The target is the phage gp6-like head-tail connector protein.

Target sequence: MTDEEKKEYRDKLVEDCMKYNHIDYDDDKDIAETMVEAIASEELMELIPNFDPYNLTARQRLLVYSFVKELYDHREKYQNGTQQLTNAVSTMLLNEKYGGSSE

Starting antibody Fv, numbered sequentially along each chain: VH: EVQLVQSGAEVKKPGESLKISCKGSGYDFELSWTGWVRQMPGKGLEWMGLIITIISATEYSPSFQGQVTISADKSITTAYLQWSSLKASDTAMYYCARDDLLSPKPELSWGQGTLVTVSS VL: DIVMTQTPLSSPVTLGQPASISCRSSQSLQEEFKHTMLSWLQQRPGQPPRLLIYEVSNRASGVPDRFSGSGAGTDFTLKISRVEAEDVGVYYCMQESEIPITFGGGTKVEIK

A model of the two together, with the target as the first chain:
């Protein structure tokens, strides 16, 4: 995909995420973009073999929207920057994948 | 092996509440979504909604928004579908279904169904 | 919501002959989200649905090779190359390309 196509894809993903989560305030668009980037372009790429952040299934999009909702509803906990958001997402996923009660 | 075992058939009257269950085993319940599908007698499948278990995020089809509640109890790997006040038109077979959120290959698995009959 | 329209509603078929089921979506399933999340389900009489085909053309585990899927954009097809008695049931297309998930109305395959 070209850089322009990647941008269009990401812009649509963010737009849909904001609609799904009822994030209607334009001042929060930048934080929503940051949250989507941290989840889709960083954490999921590290955890899923051959993950393509520019070709998400509907289920993968629901996962992104749902993590954004959790992060957005509690955004004061993640005060500044993508690293705090990335660490929160990584902790949730690693605890579920490698938690003390594996089968 | 993946298994979804649903609660038994229900016979109810209009206005009564009901909560039916779908107990999963053989998979990571939290890294899955669990969805509910209605099939009215002699009719096709209707998607009702789902829950993404890890964060308890729900999605409802517009026809069912506000009509039912989908929830889960992670400690017993069980998803629920709930009505606060049943109508005769709620008479149907209800299926749960699940799939993995992270796997690239779908394994969409189905419960056996729960028949709900609502009659005066 | 993406409306999924199936044709025919009923497909009576002589044993050993092919069957073809069409599914049309109200909007393209291949736009900005490049995965074409179109699946086919089979529901035998008295049974829950089962996954038959995912992502247009991939057979699920245990599905015989007489089942094939094809299509793109808004038009998709499920084919059964030689219908057997065990293929009797209702077939549904299902899209996951956009939320909410939606089904086609179903196509009943029966032996005449």
């Amino acid at each position: 995909m070209t850089d322009e196509e990647k941008k269009e894809y990401r812009d649509k993903l963010v737009e849909d995420c904001m609609k799904y989560n009822h994030i209607d305030y334009d001042d929060d668009k930048d934080i929503a973009e940051t949250m989507v980037e941290a989840i889709a372009s960083e954490e999921l790429m590290e955890l899923i073999p051959n993950f393509d952040p520019y070709n998400l299934t509907a289920r993968q999009r629901l996962l992104v929207y749902s993590f954004v909702k959790e992060l957005y509803d509690h955004r004061e906990k993640y005060q500044n920057g993508t690293q705090q958001l990335t660490n929160a997402v990584s902790t949730m996923l690693l605890n579920e994948k490698y938690g003390g009660s594996s089968e | 092996e993946v298994q979804l075992v649903q609660s038994g058939a229900e016979v109810k009257k209009p206005g009564e509440s009901l909560k039916i269950s779908c107990k999963g085993s053989g998979y990571d319940f939290e890294l899955s979504w669990t969805g509910w599908v209605r099939q009215m007698p002699g009719k096709g499948l209707e998607w009702m909604g789902l829950i993404i278990t890890i964060i308890s995020a729900t999605e409802y089809s517009p026809s069912f928004q506000g009509q039912v509640t989908i929830s889960a109890d992670k400690s017993i790997t069980t998803a629920y579908l709930q009505w606060s006040s049943l109508k005769a038109s709620d008479t149907a077979m209800y299926y749960c279904a699940r799939d993995d959120l992270l796997s690239p290959k779908p394994e969409l698995s189905w419960g056996q169904g729960t028949l709900v009959t609502v009659s005066s | 919501d993406i409306v999924m329209t199936q044709t025919p509603l009923s497909s009576p078929v002589t044993l050993g002959q092919p069957a073809s089921i069409s599914c049309r979506s109200s909007q393209s399933l291949q736009e900005e989200f490049k995965h074409t999340m179109l699946s086919w389900l089979q529901q035998r009489p008295g049974q829950p649905p089962r996954l038959l085909i995912y992502e247009v053309s991939n057979r699920a585990s245990g599905v015989p090779d007489r089942f094939s899927g094809s299509g793109a954009g808004t038009d998709f097809t499920l084919k059964i190359s030689r219908v057997e008695a065990e293929d009797v049931g209702v077939y549904y297309c299902m899209q996951e390309s956009e939320i909410p998930i939606t089904f086609g109305g179903g196509t009943k395959v029966e032996i005449k």

All structures and effects described here come from computation, and none has been measured in an experiment.

The first mutant is H:I54N (H: and L: mark the binder's heavy and light chains, and target residues have no prefix). The original isoleucine, in CDR-H2, rests against the target's L93 and E96. As long as H:I54N is included, the binder is predicted to track the starting design closely, so the start remains the baseline. Asparagine keeps the contact with E96 and gives up L93, which suggests that this hydrophobic contact contributes little.

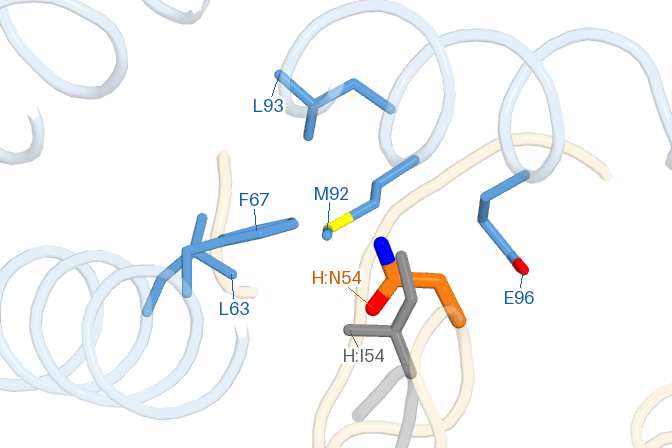
H:I54N near L93 and E96, with the old side chain in gray, the new one in orange and target residues in blue. Throughout, dashed lines are the polar contacts of just the one model drawn; the discussion ignores those that don't recur across predictions.

H:L101D puts an acid in place of a CDR-H3 leucine that touches L63. Should the binder carry it, its predicted affinity holds steady, and the baseline stays as it is. The aspartate trades L63 for a salt bridge with R59 and a hydrogen bond to T57, while H:E59 picks up L62. In this pose, the polar gains seem to offset the lost hydrophobic packing.

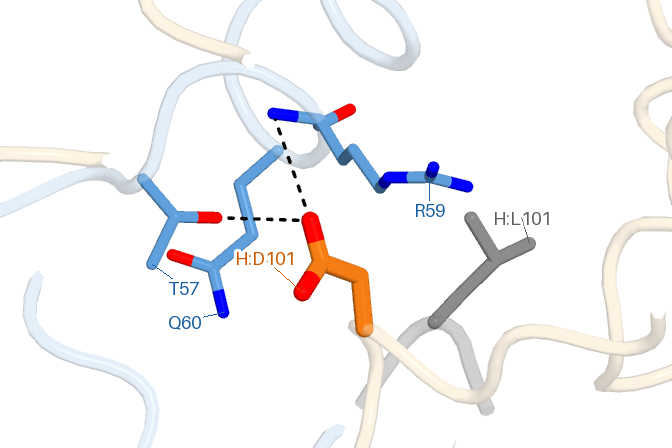
H:L101D with target T57, R59 and Q60, the old binder laid onto the new pose.

One position earlier, H:D100Q neutralizes an aspartate that only grazes R59. In the model, this substitution appears to enhance binding, and the mutant becomes the baseline. The pose shifts, and the backbone of H:Q100 hydrogen-bonds to R59. H:L31 reaches L47, H:S56 and H:E59 form hydrogen bonds to E96 and S66 respectively, and H:E30 moves away from the like charge of E96. The benefit probably comes from this reseating more than from any contact of the glutamine side chain.

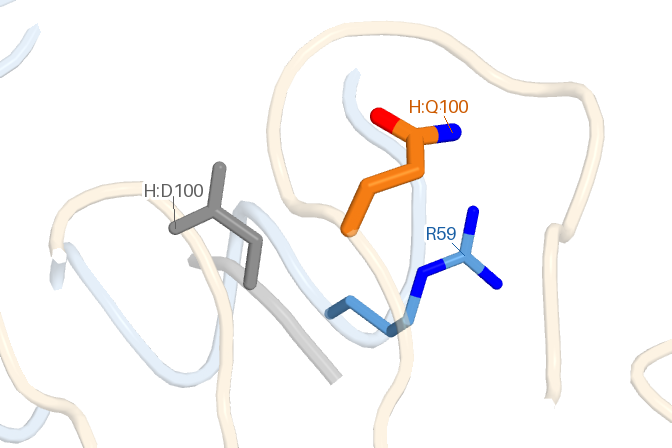
H:D100Q beside the target's R59.

H:I55Y/H:L102F swaps two aliphatic side chains for aromatic ones. In CDR-H2, H:I55 lies against L63, S66 and F67, and in CDR-H3, H:L102 meets I48. With this pair included, the binder is expected to underperform the baseline by a wide margin. The model finds no reliable bound arrangement, so there are no new contacts to read. One or both rings may be too bulky, but their effects cannot be separated.

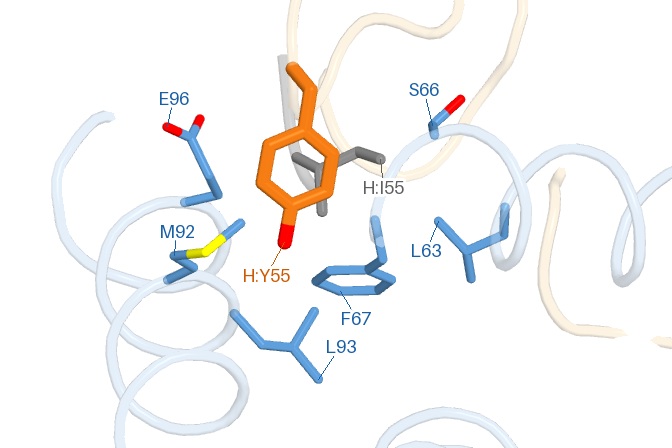
The H:I55Y substitution, with target residues including L63, S66 and F67.

In H:S56R/H:P104I, the CDR-H2 serine starts out hydrogen-bonded to E96, while the CDR-H3 proline touches T57 and bonds to R59 through its backbone. Should the binder carry both substitutions, its computed affinity stays about level, and neither is kept. Arginine makes a salt bridge with E96, and isoleucine preserves the proline's contacts. A new charge pair may add little when it replaces a hydrogen bond and must also shed water to form.

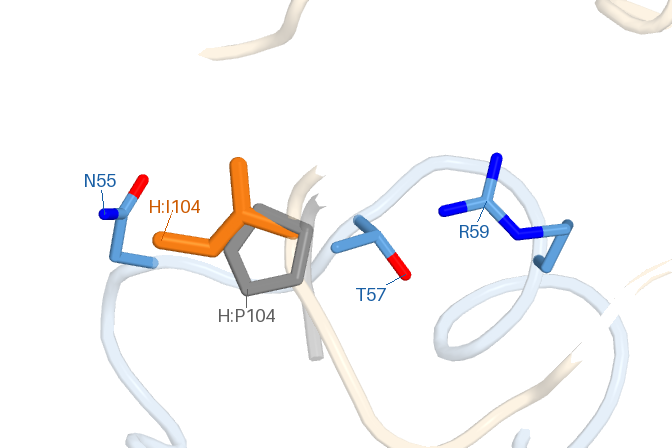
H:P104I alongside the target's N55, T57 and R59.

H:L101T shortens the CDR-H3 leucine, which in the current baseline leans on R59 and makes a backbone hydrogen bond to Q60. As modeled, the threonine appears to impair binding, so leucine stays. H:T101 merely brushes L63, and CDR-H2 loses contacts with L62, L63 and S66. Threonine likely lacks both the reach of leucine and the charge that let aspartate compensate in the starting design.

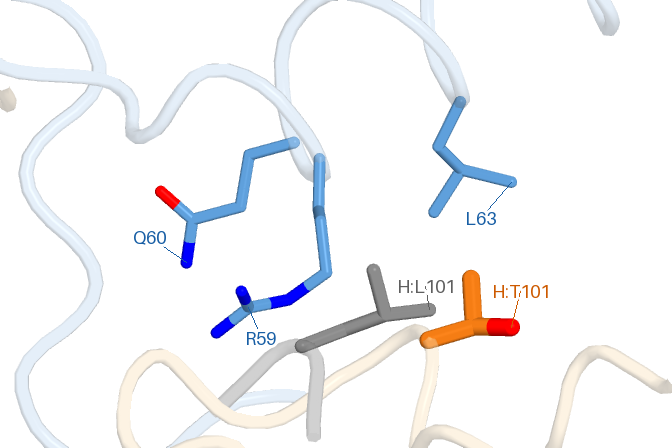
H:L101T with R59, Q60 and L63 of the target.

H:I54M gives CDR-H2 a more flexible side chain where isoleucine now touches L47 and L93. As long as methionine is there, predicted binding stays close to the baseline, which is left unchanged. H:M54 holds on to L93 alone. Elsewhere, L:F33 gains packing while L:K34 loses a salt bridge with D16. Together with the asparagine result, this suggests a fairly tolerant position.

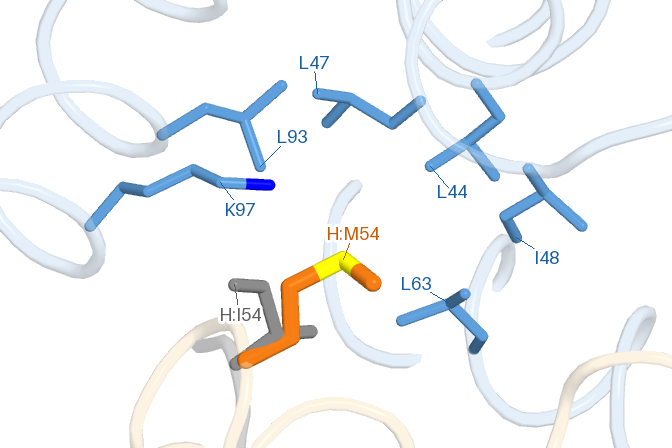
H:I54M among target residues including L47, L63 and L93.

H:I55M/L:E32F changes both chains. H:I55 sits against L63, S66 and F67, and L:E32, in CDR-L1, lies near another acid, the target's E8. Should the binder carry the pair, its affinity is predicted to rise, and both substitutions enter the baseline. In a shifted pose, methionine spans S66, F67, E70 and M92, and phenylalanine settles against E8, Y9 and K12 on a target helix. Replacing charge repulsion with aromatic packing is a plausible gain, though neither substitution can be credited alone.

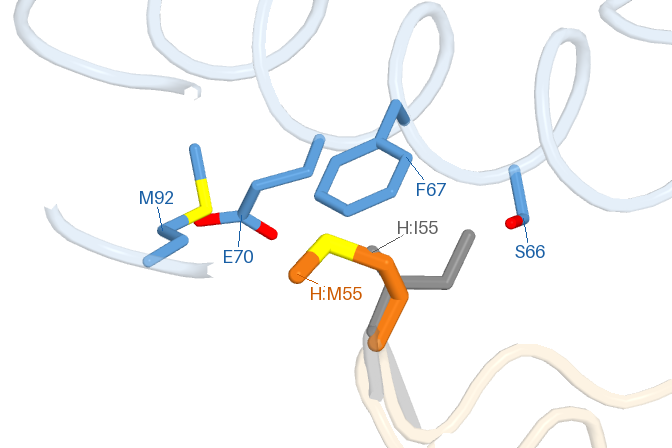
H:I55M with target S66, F67, E70 and M92, the old binder superimposed on the new pose.

H:D99G removes a CDR-H3 side chain that lies against R59 and forms a salt bridge with it. The modeled glycine appears to impair binding severely and is not carried forward. It has no lasting contact with the target, and a backbone hydrogen bond from H:L102 to Q60 disappears too. The missing salt bridge is the likely cause, perhaps compounded by a more flexible loop.

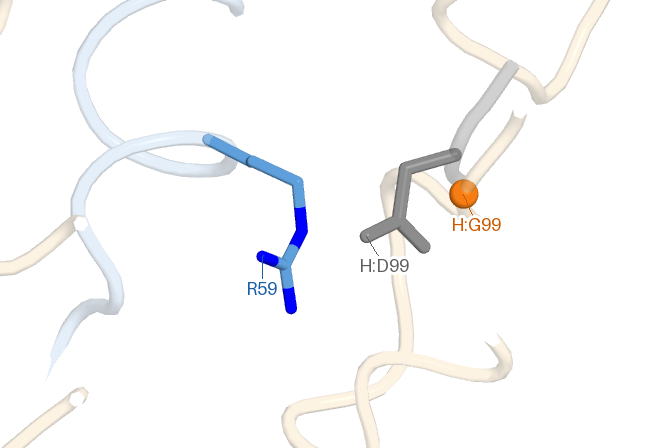
H:D99G next to R59 of the target.

H:L101E/L:H35M replaces the CDR-H3 leucine, now resting on R59 and L63, and a CDR-L1 histidine that hydrogen-bonds to N55 and touches T57. With both included, the binder is predicted to fall far short of the baseline. Its placement on the target is too uncertain to interpret. Glutamate brings charge to a spot beside L63, and methionine cannot reproduce histidine's hydrogen bonding, so either could be responsible.

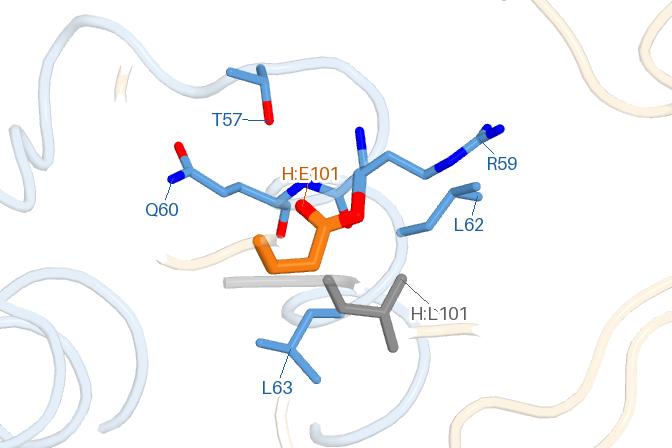
H:L101E near target residues including R59, Q60 and L63.

L:F32Y adds a hydroxyl to the CDR-L1 ring that contacts E8, Y9 and K12. Should the binder carry tyrosine, its expected affinity is about the same, and the baseline keeps phenylalanine. The new ring still meets Y9 and K12, though no longer E8. The aromatic surface the two residues share seems to matter more than the hydroxyl.

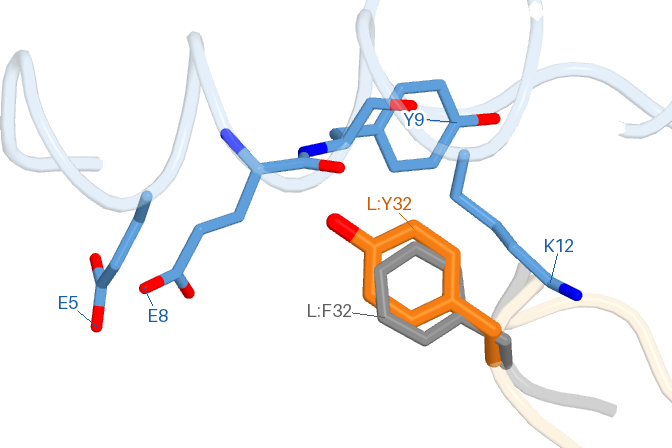
L:F32Y with the target's E5, E8, Y9 and K12.

H:I54T/H:D99I alters the CDR-H2 isoleucine, currently against F67 and E96, and the CDR-H3 aspartate paired with R59. When modeled together, the two appear to weaken binding greatly, and the baseline stands. No trustworthy complex emerges. Losing the acid is the stronger suspect, since H:D99G is costly alone and H:I54 tolerates other replacements, but a contribution from threonine cannot be excluded.

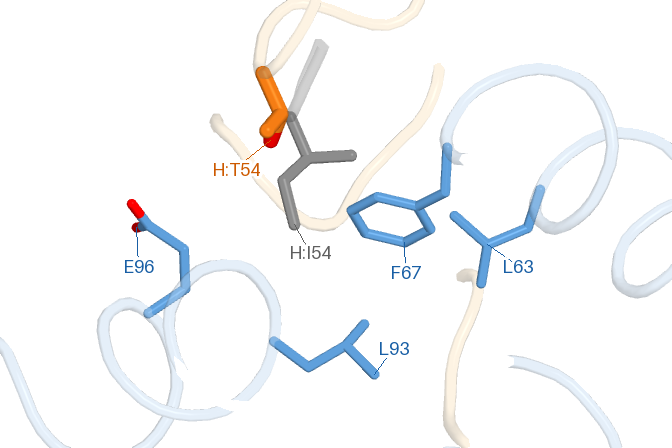
H:I54T with target L63, F67, L93 and E96.

H:L101D now goes into the current baseline, where the leucine contacts both R59 and L63. As long as this aspartate is included, the binder is predicted to underperform badly, so it is dropped. H:D101 only skims I48, without the R59 salt bridge it makes in the starting design, and H:M55 loses M92. The intervening pose shifts may have put that compensating bridge out of reach. A substitution that is neutral in one background can be costly in another.

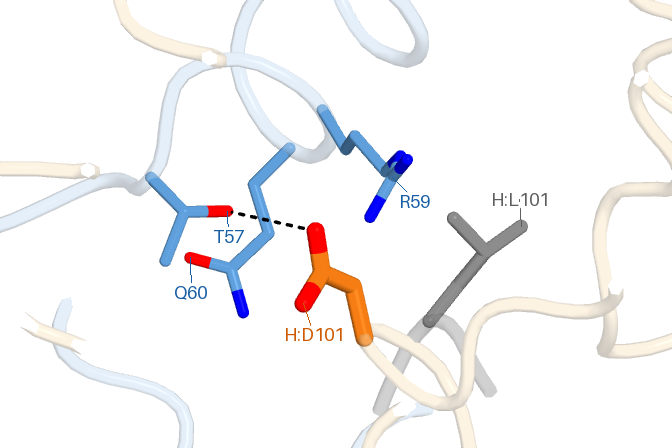
H:L101D beside target T57, R59 and Q60, with the old binder overlaid on the new pose.

H:W33D/L:F33V removes two aromatic side chains. The CDR-H1 tryptophan is at the fringe of R59 and L62, whereas the CDR-L1 phenylalanine nestles among Y9, K12, L13, D16 and R61. Should the binder carry both substitutions, its predicted affinity falls, so both rings stay. The pose moves and H:D33 gains a salt bridge with R59, but valine makes only glancing contacts. The lost light-chain packing may outweigh the new bridge, although neither change is tested alone.

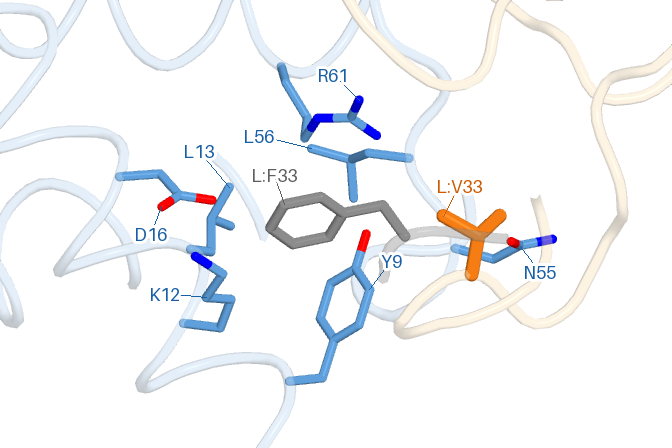
L:F33V among target residues including Y9, K12, L13, D16 and R61.

H:M55L exchanges the CDR-H2 methionine, which reaches S66, F67, E70 and M92, for a shorter, branched residue. Here the modeled substitution appears to enhance binding, and it joins the baseline. Leucine touches only S66 and F67, so the contacts do not explain the gain. It may fit the helix surface more closely, or lose less freedom than methionine when it is held in place.

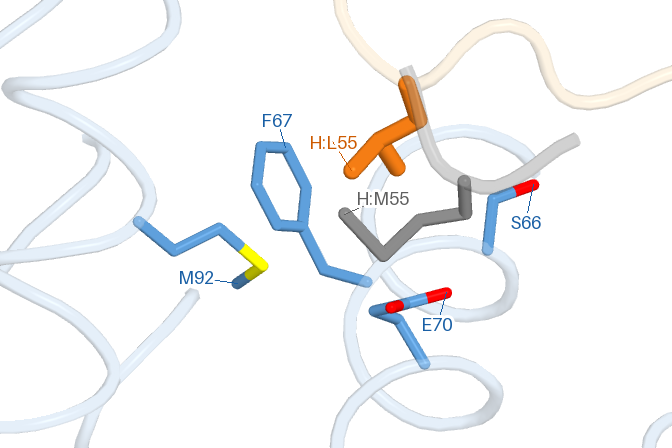
H:M55L with S66, F67, E70 and M92 of the target.

H:E30R/H:L31K brings positive charge into CDR-H1, where the glutamate sits near the similarly charged E96 and the leucine touches L47. With this pair included, the binder is expected to trail the baseline by a long way. Arginine forms no salt bridge with E96 and hardly reaches N95, while lysine finds no stable partner. CDR-H3 also loses packing against R59 and T57. The pair seems to sacrifice packing without gaining a charge pair in return.

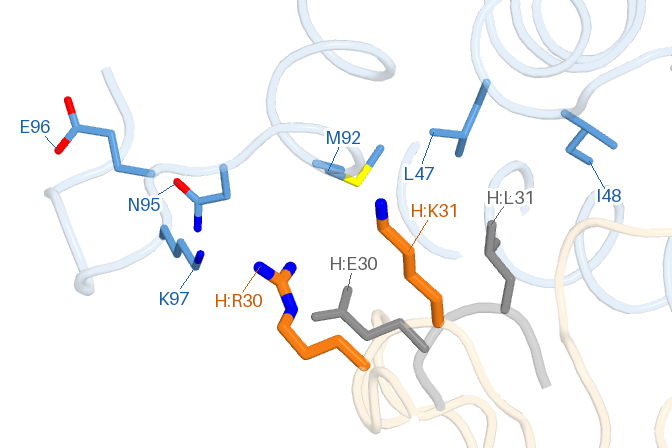
H:E30R/H:L31K near target residues including L47, N95, E96 and K97.

H:E59T/H:L101N replaces a CDR-H2 glutamate that touches and hydrogen-bonds to Y20, along with the CDR-H3 leucine that lies on R59 and L63 and bonds to Q60 through its backbone. Should the binder carry the two, its computed affinity drops sharply, and the baseline is retained. Threonine keeps the bond to Y20, but asparagine has only faint contact with Q60 and L63, and the backbones of H:Q100 and H:S103 let go of R59. That points toward a loosened CDR-H3, in line with H:L101T, though H:E59T may share the cost.

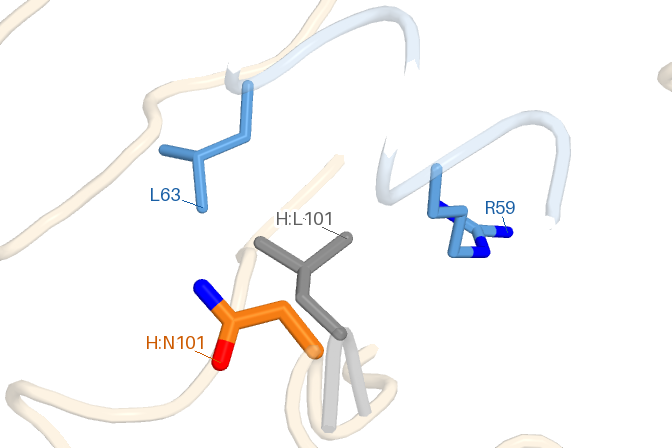
H:L101N beside the target's R59 and L63.

The best design of the series is H:I55L/H:D100Q/L:E32F. It is predicted to bind far better than the start, with moderate confidence in the modeled interface.

Final sequence: VH: EVQLVQSGAEVKKPGESLKISCKGSGYDFELSWTGWVRQMPGKGLEWMGLIITILSATEYSPSFQGQVTISADKSITTAYLQWSSLKASDTAMYYCARDQLLSPKPELSWGQGTLVTVSS VL: DIVMTQTPLSSPVTLGQPASISCRSSQSLQEFFKHTMLSWLQQRPGQPPRLLIYEVSNRASGVPDRFSGSGAGTDFTLKISRVEAEDVGVYYCMQESEIPITFGGGTKVEIK

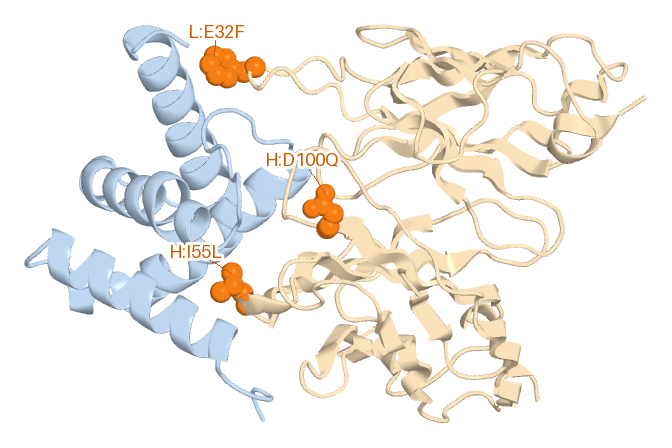
The whole final complex, with the target in pale blue, the binder in pale orange and side chains that differ from the start as orange spheres.

The predictions favor a binder organized around the target's R59. Acids at H:D99 and L:E96 pair with it, and the backbones of H:Q100, H:S103 and H:P104 add hydrogen bonds. Within that loop, neutral glutamine is preferred to aspartate at H:100. Leucine is the most dependable choice at H:101, where it covers R59 and L63.

Around that center, the models favor nonpolar packing. H:55 suits an aliphatic side chain against S66 and F67, with leucine ahead of methionine. The helix bearing Y9 and K12 is well served by aromatic rings, with phenylalanine or tyrosine at L:32 and phenylalanine at L:33. The best design also retains H:L31 against L47, H:L102 against I48 and the hydrogen bond from L:H35 to N55, while H:54 allows some variety.

The predictions argue against removing the acid at H:99 or placing small polar or acidic residues at H:101 in the improved designs. On the less specific evidence of paired substitutions, they also disfavor aromatics at both H:55 and H:102, positive charges at both H:30 and H:31, and removing the rings at H:33 and L:33 together. An extra salt bridge is not in itself enough to improve predicted binding, so the safer course is to preserve the existing ones to R59 and the packing around them.